# Antibody Fv design against a CheY-like receiver domain

The site posed a problem of mixed chemistry. Small hydrophobic patches lay among charged and amide side chains, so a binder had to cover nonpolar surface without stranding polar groups. The target was a CheY chemotaxis protein or CheY-like receiver domain from Anoxynatronum. All structures and binding outcomes here were predictions from modeled interfaces, not measurements.

Target: MPTTVMVVNDSAFEKMVMGNTLEEMGYHAVLTDEFQVEKVIVQEKPAVVLVNLVMENTTGEQLILRLRQLWPQGAYVLTSCSRDKLEALKDHEALSGIMATPVTRDRLRRVMDEVIKAI

Starting Fv: VH: EVQLQQSGPELVKPGASVKMSCKASGYTFTFFIIHWNKQSHGKSLEWIGYIVPVSGYTGYNHKFKGKATLTVDKSSSTAYMDVRTLTSEDSAVYYCGRLKNLPKFYWGQGTTLTVSS VL: DVLMTQTPLSLPVSLGDQASISCRSSQTLRGYNGNIYLEWYLQKPGQSPKLLIYKASNRDSGVPDRFSGSGSGTDFTLKISRVEAEDLGVYYCFQGASPRRTFGGGTKLEIK

Modelled complex:
């Protein structure tokens, strides 16, 4: 079974791009938004959750704090096109990592290698 | 200081229902999930379920689905558990709990429920 | 559901003895992030459970260093190097790795 990576974003376009890149790299991508993620995360059991920082109804770090309580096993990565905002939050205890957008295979590979600490 | 203050002991007859409460203070109530646990006399703790206060979304242990119902009142920072169709097997101490820092827990003091004819 | 099997169920000791309690899980408790979601609690009569060890081996604040936790994956051990009267009670292992939390059956630490 391929490793499940969940993408949480309110932009359909950004989710599609992230999802296609993940699938090309051999991951199973599950695309969701800030309203549905709490309902599905327990069933999907993702290894990695990529959460966009800026969303209309919540910020990514606030959402990650709640999601970690539902699914503590996952690695939580905050994503943003703003490098300054990512840097300001890089040491936030709720995060497993950060990743700049737009996505590239190299950025995804690096963050996956950093945050997945399987046996 | 984080506190979870549970409602007082209940003595009820078989077949009735009871609703117990867990009032939170010292933190932002909507930021943390509330878990409920049952402990029958002389037995281990059993996880009942959780509730996400911001949304009201719940997850239950299959053993307690249909038996226990979890709700919240965000305005009073209070979580509730309703236990229906009571039998003597429901006699237990019931605890609410919230994560302190993952994975740590704050526990309420417990609510003792006695179901007796 | 993740089954937590705890042994022994009862552990009679003399004060000053070493004590060792075992916990086995039916699935790994190691998350994708490398953390191990195994905790140990002590419950004294009439009290709610108190955290002793988190992430399999980390003592909670204020817990004496005579308590140590070890293990990874599915096999875990709590050790008490010199049992004191305040250590008596029921010990539980607990997993928070799966969304459906489960407890071990408990080990009663009591004086012979």
């Amino acid at each position: 079974m391929p490793t499940t990576v969940m993408v949480v974003n309110d932009s359909a376009f950004e989710k599609m791009v992230m999802g296609n890149t993940l699938e090309e790299m051999g991951y199973h991508a599950v695309l969701t938004d800030e309203f549905q993620v709490e309902k599905v995360i327990v069933q999907e059991k993702p290894a990695v959750v990529l959460v966009n920082l800026v969303m209309e109804n919540t910020t990514g770090e606030q959402l990650i704090l709640r999601l970690r309580q539902l699914w503590p096993q996952g690695a939580y990565v905050l994503t943003s096109c703003s490098r300054d905002k990512l840097e300001a939050l890089k040491d936030h205890e709720a995060l497993s990592g950060i990743m700049a957008t737009p996505v590239t295979r190299d950025r995804l590979r690096r963050v996956m290698d950093e945050v997945i600490k399987a046996i | 200081e984080v506190q979870l203050q549970q409602s007082g002991p209940e003595l009820v007859k078989p077949g009735a229902s009871v609703k117990m409460s867990c009032k939170a203070s010292g933190y932002t109530f909507t930021f943390f999930i509330i878990h409920w646990n049952k402990q029958s006399h002389g037995k281990s703790l059993e996880w009942i379920g959780y509730i996400v206060p911001v949304s009201g979304y719940t997850g239950y242990n299959h053993k307690f689905k249909g038996k226990a119902t979890l709700t919240v009142d965000k305005s009073s920072s209070t979580a509730y558990m309703d236990v229906r169709t009571l039998t003597s097997e429901d006699s237990a101490v019931y605890y609410c709990g919230r994560l302190k820092n993952l994975p740590k827990f704050y526990w309420g003091q417990g609510t003792t429920l006695t179901v007796s004819s | 559901d993740v089954l937590m099997t705890q042994t022994p169920l009862s552990l009679p000791v003399s004060l000053g003895d070493q004590a060792s309690i075992s916990c086995r899980s039916s699935q790994t408790l190691r998350g994708y992030n490398g953390n191990i979601y195994l905790e140990w609690y002590l419950q004294k009569p009439g009290q709610s459970p108190k955290l002793l060890i988190y992430k399999a081996s980390n003592r909670d604040s204020g817990v004496p260093d005579r308590f140590s936790g070890s293990g990874s994956g599915t096999d875990f051990t709590l050790k008490i190097s010199r049992v004191e009267a305040e250590d008596l009670g029921v010990y539980y292992c607990f997993q928070g790795a799966s969304p459906r939390r489960t407890f071990g059956g408990g080990t009663k630490l009591e004086i012979k």

Numbering is sequential along each chain. Binder residues are marked VH or VL, and unmarked residues are the target's.

Variant 1. Leucine went in place of VL Gly31, phenylalanine in place of VL Tyr37 and phenylalanine in place of VL Gly96. The glycines had grazed Gln73 and Pro72, respectively, while the tyrosine had packed against both and hydrogen-bonded to the Pro72 backbone. These replacements rendered the binder less potent in the prediction, so the starting design stayed. VL Leu31 reached Pro72 and Gln73, but the tyrosine's bond vanished, the pose shifted, and VH Phe31 and VH Ile33 lost their backbone bonds to Gln69. The added packing probably could not repay those losses.

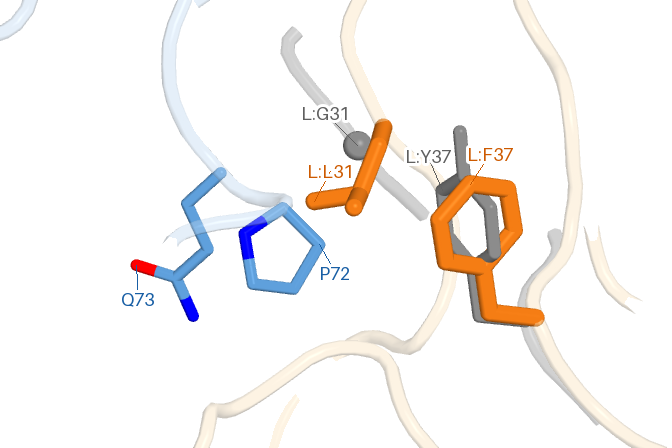
VL Tyr37 to phenylalanine and VL Gly31 to leucine near Pro72 and Gln73, with the old binder laid onto the new pose, old side chains gray, new ones orange and target residues blue. Throughout, dashed lines are the polar contacts of just the one model drawn; some don't hold up in repeat predictions, and the text doesn't count them.

Variant 2. This variant had valine in place of VH Ile33, asparagine in place of VL Gly31 and leucine in place of VL Pro99. The isoleucine had packed against Gln69 and Leu70, the glycine had grazed Gln73, and the proline had rested on Val42. In their presence, predicted binding appeared greatly diminished. No reliable complex emerged, so contacts could not explain the result.

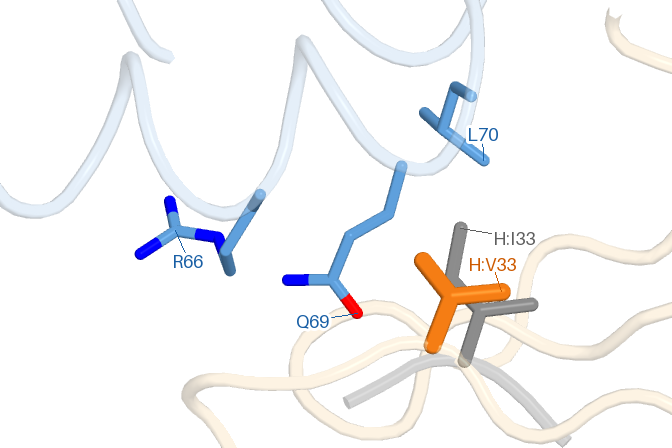
Valine in place of VH Ile33, with Arg66, Gln69 and Leu70.

Variant 3. Isoleucine went in place of VH Val52, arginine in place of VL Tyr32 and asparagine in place of VL Arg101. The valine had touched Leu70, the tyrosine had covered Ala47 and made backbone bonds to Gln73 and Lys117, and the arginine had brushed Gln69 and Pro72. When these entered the best design so far, computed binding declined sharply. The pose was uncertain, though a positive charge near Lys45 may have been unwelcome.

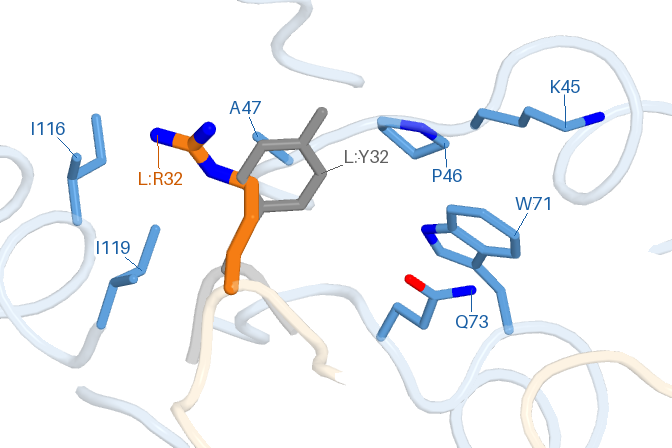
Arginine in place of VL Tyr32, with Lys45, Ala47, Trp71 and Gln73.

Variant 4. Histidine went in place of VH Ile33, glutamate in place of VH Tyr57 and glutamine in place of VL Tyr37. The old residues had packed, in that order, against Gln69 and Leu70, against Lys39, and against Pro72 and Gln73. The set rendered the binder far less potent in the model, with no dependable pose. Trading so much packing surface for polar groups was a plausible cause.

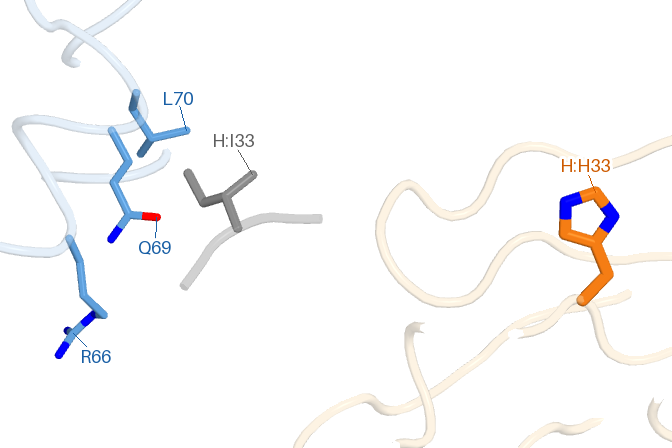
Histidine in place of VH Ile33, laid onto the earlier pose beside Arg66, Gln69 and Leu70.

Variant 5. This variant carried aspartate in place of VH Tyr57, threonine in place of VL Gly31 and alanine in place of VL Arg101. The tyrosine had lain against Lys39, and the others had made only glancing contacts. With these present, predicted binding appeared much diminished, and the binder could not be placed reliably. An acid might pair with Lys39, but it could also be repelled by neighboring Glu38.

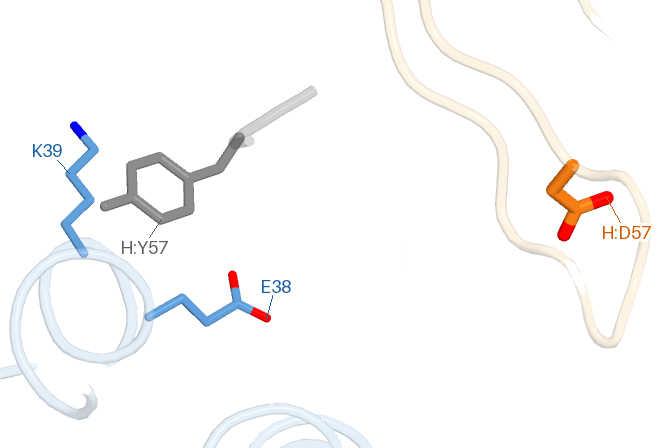
Aspartate in place of VH Tyr57, laid onto the earlier pose beside Glu38 and Lys39.

Variant 6. Tyrosine went in place of VH Ile33 and valine in place of VL Ala97. The old residues had packed against Gln69 and Gln73, respectively, each also bonding to that glutamine through its backbone. Once these were introduced, modeled binding declined steeply. No trustworthy pose remained, perhaps because extra bulk crowded such close approaches.

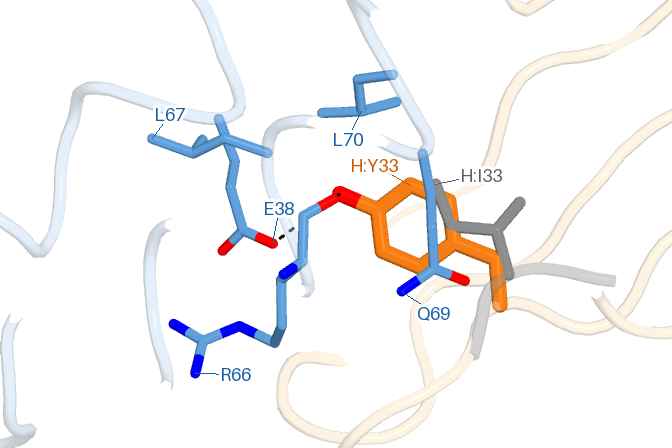
Tyrosine in place of VH Ile33, with Arg66, Gln69 and Leu70.

Variant 7. Valine went in place of both VL Arg30 and VL Tyr37, and leucine in place of VL Arg101. VL Arg30 had touched Ile119, the tyrosine had held Pro72 and Gln73, and VL Arg101 had skimmed Gln69 and Pro72. The changes rendered the binder far less potent by prediction. Without a credible pose the cause stayed open, although valine could supply neither the tyrosine's reach nor its hydroxyl.

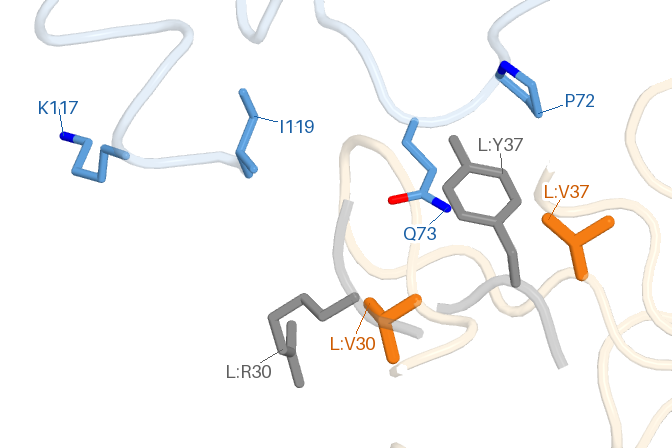
Valines in place of VL Arg30 and VL Tyr37, with Pro72, Gln73 and Ile119.

Variant 8. Histidine went in place of both VH Phe32, which had packed against Gln69, and VL Asn33, which had bonded to the Pro72 and Gly74 backbones. In their presence, computed binding appeared diminished. VH His32 only grazed Gln69, VL His33 bonded to Gly74 and Ala75, and VL Ala97 lost its packing on Gln73. Looser contact with both glutamines may have been the cost.

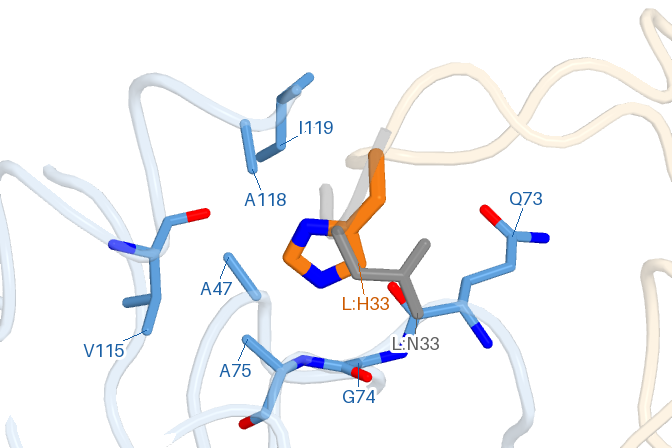
Histidine in place of VL Asn33, with Gln73, Gly74 and Ala75.

Variant 9. Aspartate went in place of VH Tyr50, arginine in place of VH Leu99 and histidine in place of VL Gly31. The old residues had covered Leu70, packed against Gln69 and grazed Gln73, respectively. When these were added to the best design so far, still the starting one, predicted binding fell sharply. The pose was unresolved, but burying charges around Leu70 and Gln69 was probably costly.

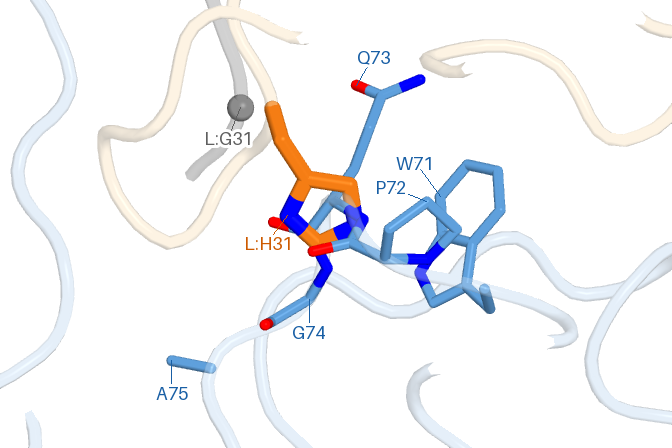
Histidine in place of VL Gly31, laid onto the earlier pose beside Pro72, Gln73 and Gly74.

Variant 10. Tyrosine went in place of VH Phe32, alanine in place of VH Val54 and isoleucine in place of VL Tyr32. The old residues had packed against Gln69, Arg66 and Ala47, respectively. Together the replacements rendered the binder more potent in the prediction, and all were carried forward. VH Tyr32 made only light contacts, and VH Ala54 still met Arg66. VL Ile32 packed against Ala47, Trp71 and Gln73, keeping a backbone bond to Gln73 but not Lys117. VL Asn33 gained packing on Gln73 and Ile119, while VH Leu102 slipped off Arg68 and Gln69. A branched aliphatic side chain may have fitted better beside Trp71, though no replacement was tested alone.

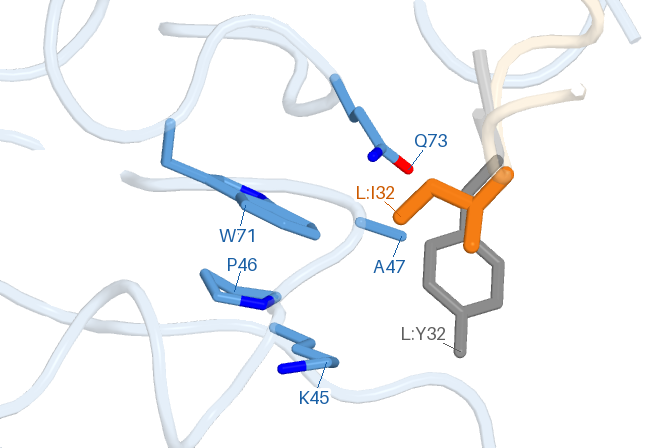
Isoleucine in place of VL Tyr32, with the old binder laid onto the new pose beside Ala47, Trp71 and Gln73.

Variant 11. Leucine went in place of VH Phe31 and tyrosine in place of VL Asn33. The phenylalanine had packed against Gln62 and Leu65, and the asparagine had bonded to the Gln73 backbone and touched Ile119. With this pair present, modeled binding appeared greatly diminished. No reliable pose formed, possibly because a large ring could not substitute for the compact amide.

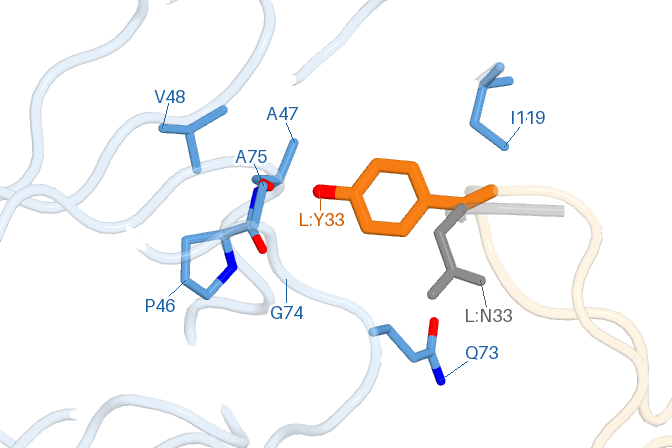
Tyrosine in place of VL Asn33, laid onto the earlier pose beside Gln73, Gly74 and Ile119.

Variant 12. Phenylalanine went in place of both VH Tyr32, which had brushed Leu65, Gln69 and Glu93, and VL Ile32, which had packed against Ala47, Trp71 and Gln73. When these were introduced into the best design so far, predicted binding declined. VL Phe32 restored the backbone bond to Lys117 but missed Trp71, and VL Asn33 lost its packing on Gln73 and Ile119. This resembled the starting arrangement and supported a role for the isoleucine, although the VH change could also have mattered.

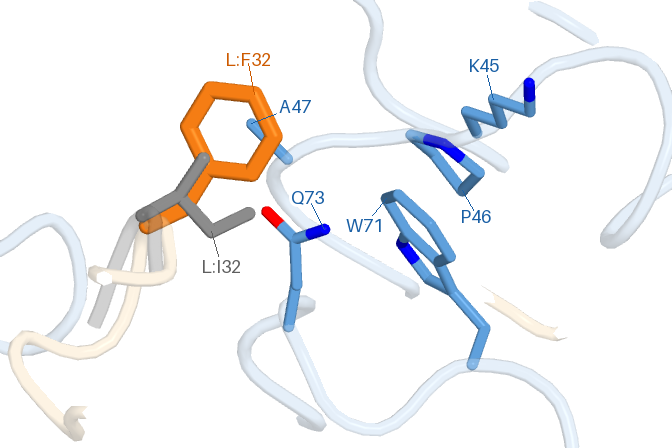
Phenylalanine in place of VL Ile32, with the old binder laid onto the new pose beside Ala47, Trp71 and Gln73.

Variant 13. Glycine went in place of VH Val52, which had lightly touched Glu38, Arg66 and Leu70, and leucine in place of VL Gly31, which had grazed Gln73. The pair rendered the binder far less potent in the model, leaving no dependable pose. The same leucine had allowed a pose in variant 1, so suspicion fell tentatively on the loss of the valine side chain.

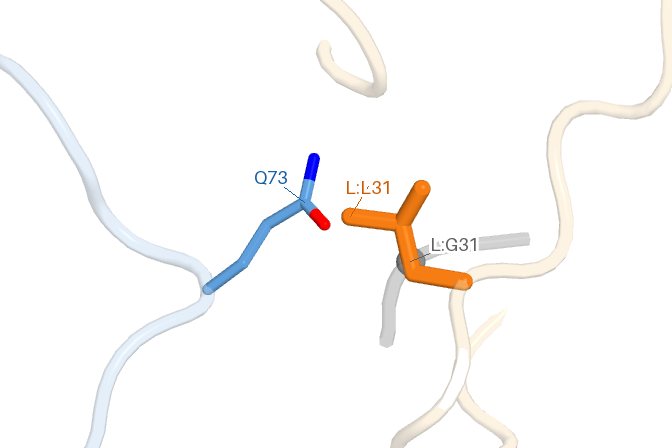
Leucine in place of VL Gly31, laid onto the earlier pose beside Gln73.

Variant 14. Asparagine went in place of VH Tyr57, tyrosine in place of VL Gly31 and threonine in place of VL Ala97. The tyrosine had packed against Glu38 and Lys39, the glycine had grazed Gln73, and the alanine's backbone had bonded to Gln73. In their presence, computed binding appeared much diminished, and the pose was uncertain. Losing the VH ring or crowding Gln73 could each have contributed.

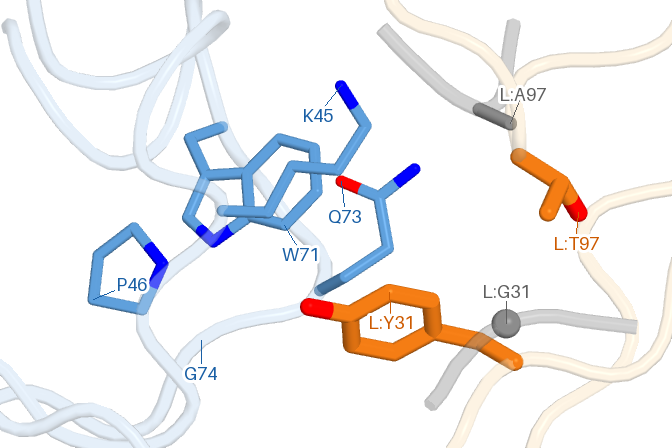
Tyrosine in place of VL Gly31 and threonine in place of VL Ala97, with Trp71, Gln73 and Gly74.

Variant 15. Asparagine went in place of VH Phe31, which had packed against Gln62 and Leu65, and phenylalanine in place of VH Tyr57, which had covered Glu38 and Lys39. When these entered the best design so far, predicted binding improved, and both were kept. VH Asn31 gave up Gln62 but retained Leu65 and the backbone bond to Gln69. VH Phe57 extended its packing to Val42. A ring without a hydroxyl may have suited that nonpolar patch, but the two effects were not separated.

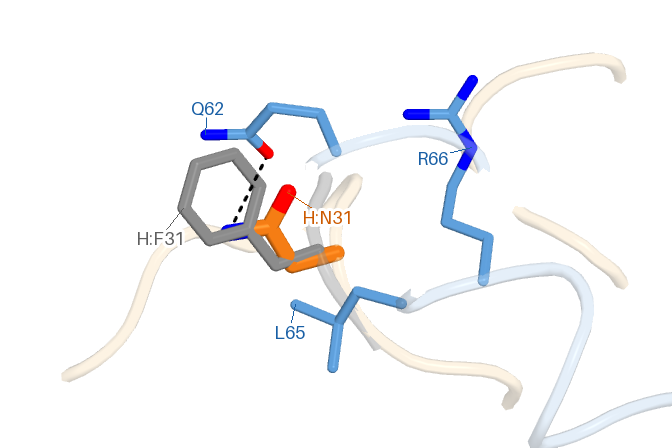
Asparagine in place of VH Phe31, with Gln62, Leu65 and Arg66.

Variant 16. Proline went in place of VH Leu99, serine in place of VH Leu102 and aspartate in place of VL Asn33. The leucines had packed against Gln69 and grazed Pro72, respectively, and the asparagine had bonded to the Gln73 backbone. These replacements rendered the binder less potent by prediction. VH Pro99 still met Gln69, but VH Ser102 made no lasting contact and VL Pro99 left Leu70. VL Asp33 lost both the bond and the asparagine's contact with Ile119, the former probably because a carboxylate cannot donate to a backbone carbonyl. A new bond from VL Arg101 to the Gln69 backbone evidently did not compensate.

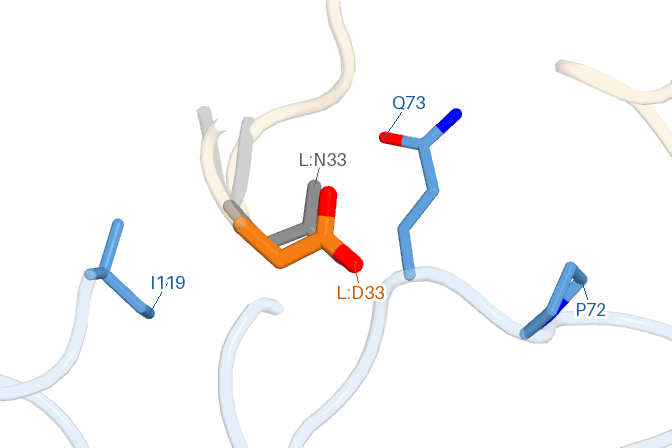
Aspartate in place of VL Asn33, with Pro72, Gln73 and Ile119.

Variant 15 was the best design overall, with a confidently modeled interface and far better predicted binding than the start. It carried VH Asn31, VH Tyr32, VH Ala54, VH Phe57 and VL Ile32.

Final Fv: VH: EVQLQQSGPELVKPGASVKMSCKASGYTFTNYIIHWNKQSHGKSLEWIGYIVPASGFTGYNHKFKGKATLTVDKSSSTAYMDVRTLTSEDSAVYYCGRLKNLPKFYWGQGTTLTVSS VL: DVLMTQTPLSLPVSLGDQASISCRSSQTLRGINGNIYLEWYLQKPGQSPKLLIYKASNRDSGVPDRFSGSGSGTDFTLKISRVEAEDLGVYYCFQGASPRRTFGGGTKLEIK

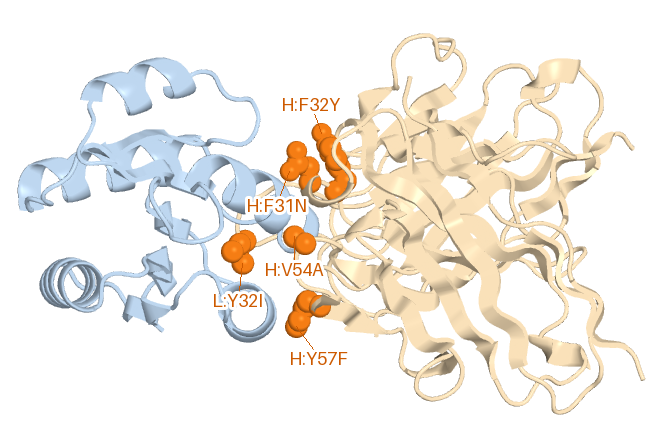
The final complex, with the target pale blue, the binder pale orange and side chains that differ from the start as orange spheres.

The predictions favored a binder anchored on two glutamines. Gln69 was held by the backbones of VH Asn31 and VH Ile33, and Gln73 by the backbones of VL Ile32 and VL Ala97 and by the VL Asn33 amide. Around these they favored nonpolar packing: VH Ile33, VH Tyr50 and VL Pro99 on Leu70, an aliphatic VL Ile32 against Ala47 and Trp71, and an aromatic VH Phe57 across Glu38, Lys39 and Val42. A small side chain sufficed at VH position 54, beside Arg66.

They disfavored variants with an acid or amide at VH position 57, added bulk at VL Gly31 or VL Ala97, or any tested replacement of VH Ile33, VL Asn33, VL Tyr37 or VL Arg101. Because every variant combined replacements, these preferences remained inferences about individual positions.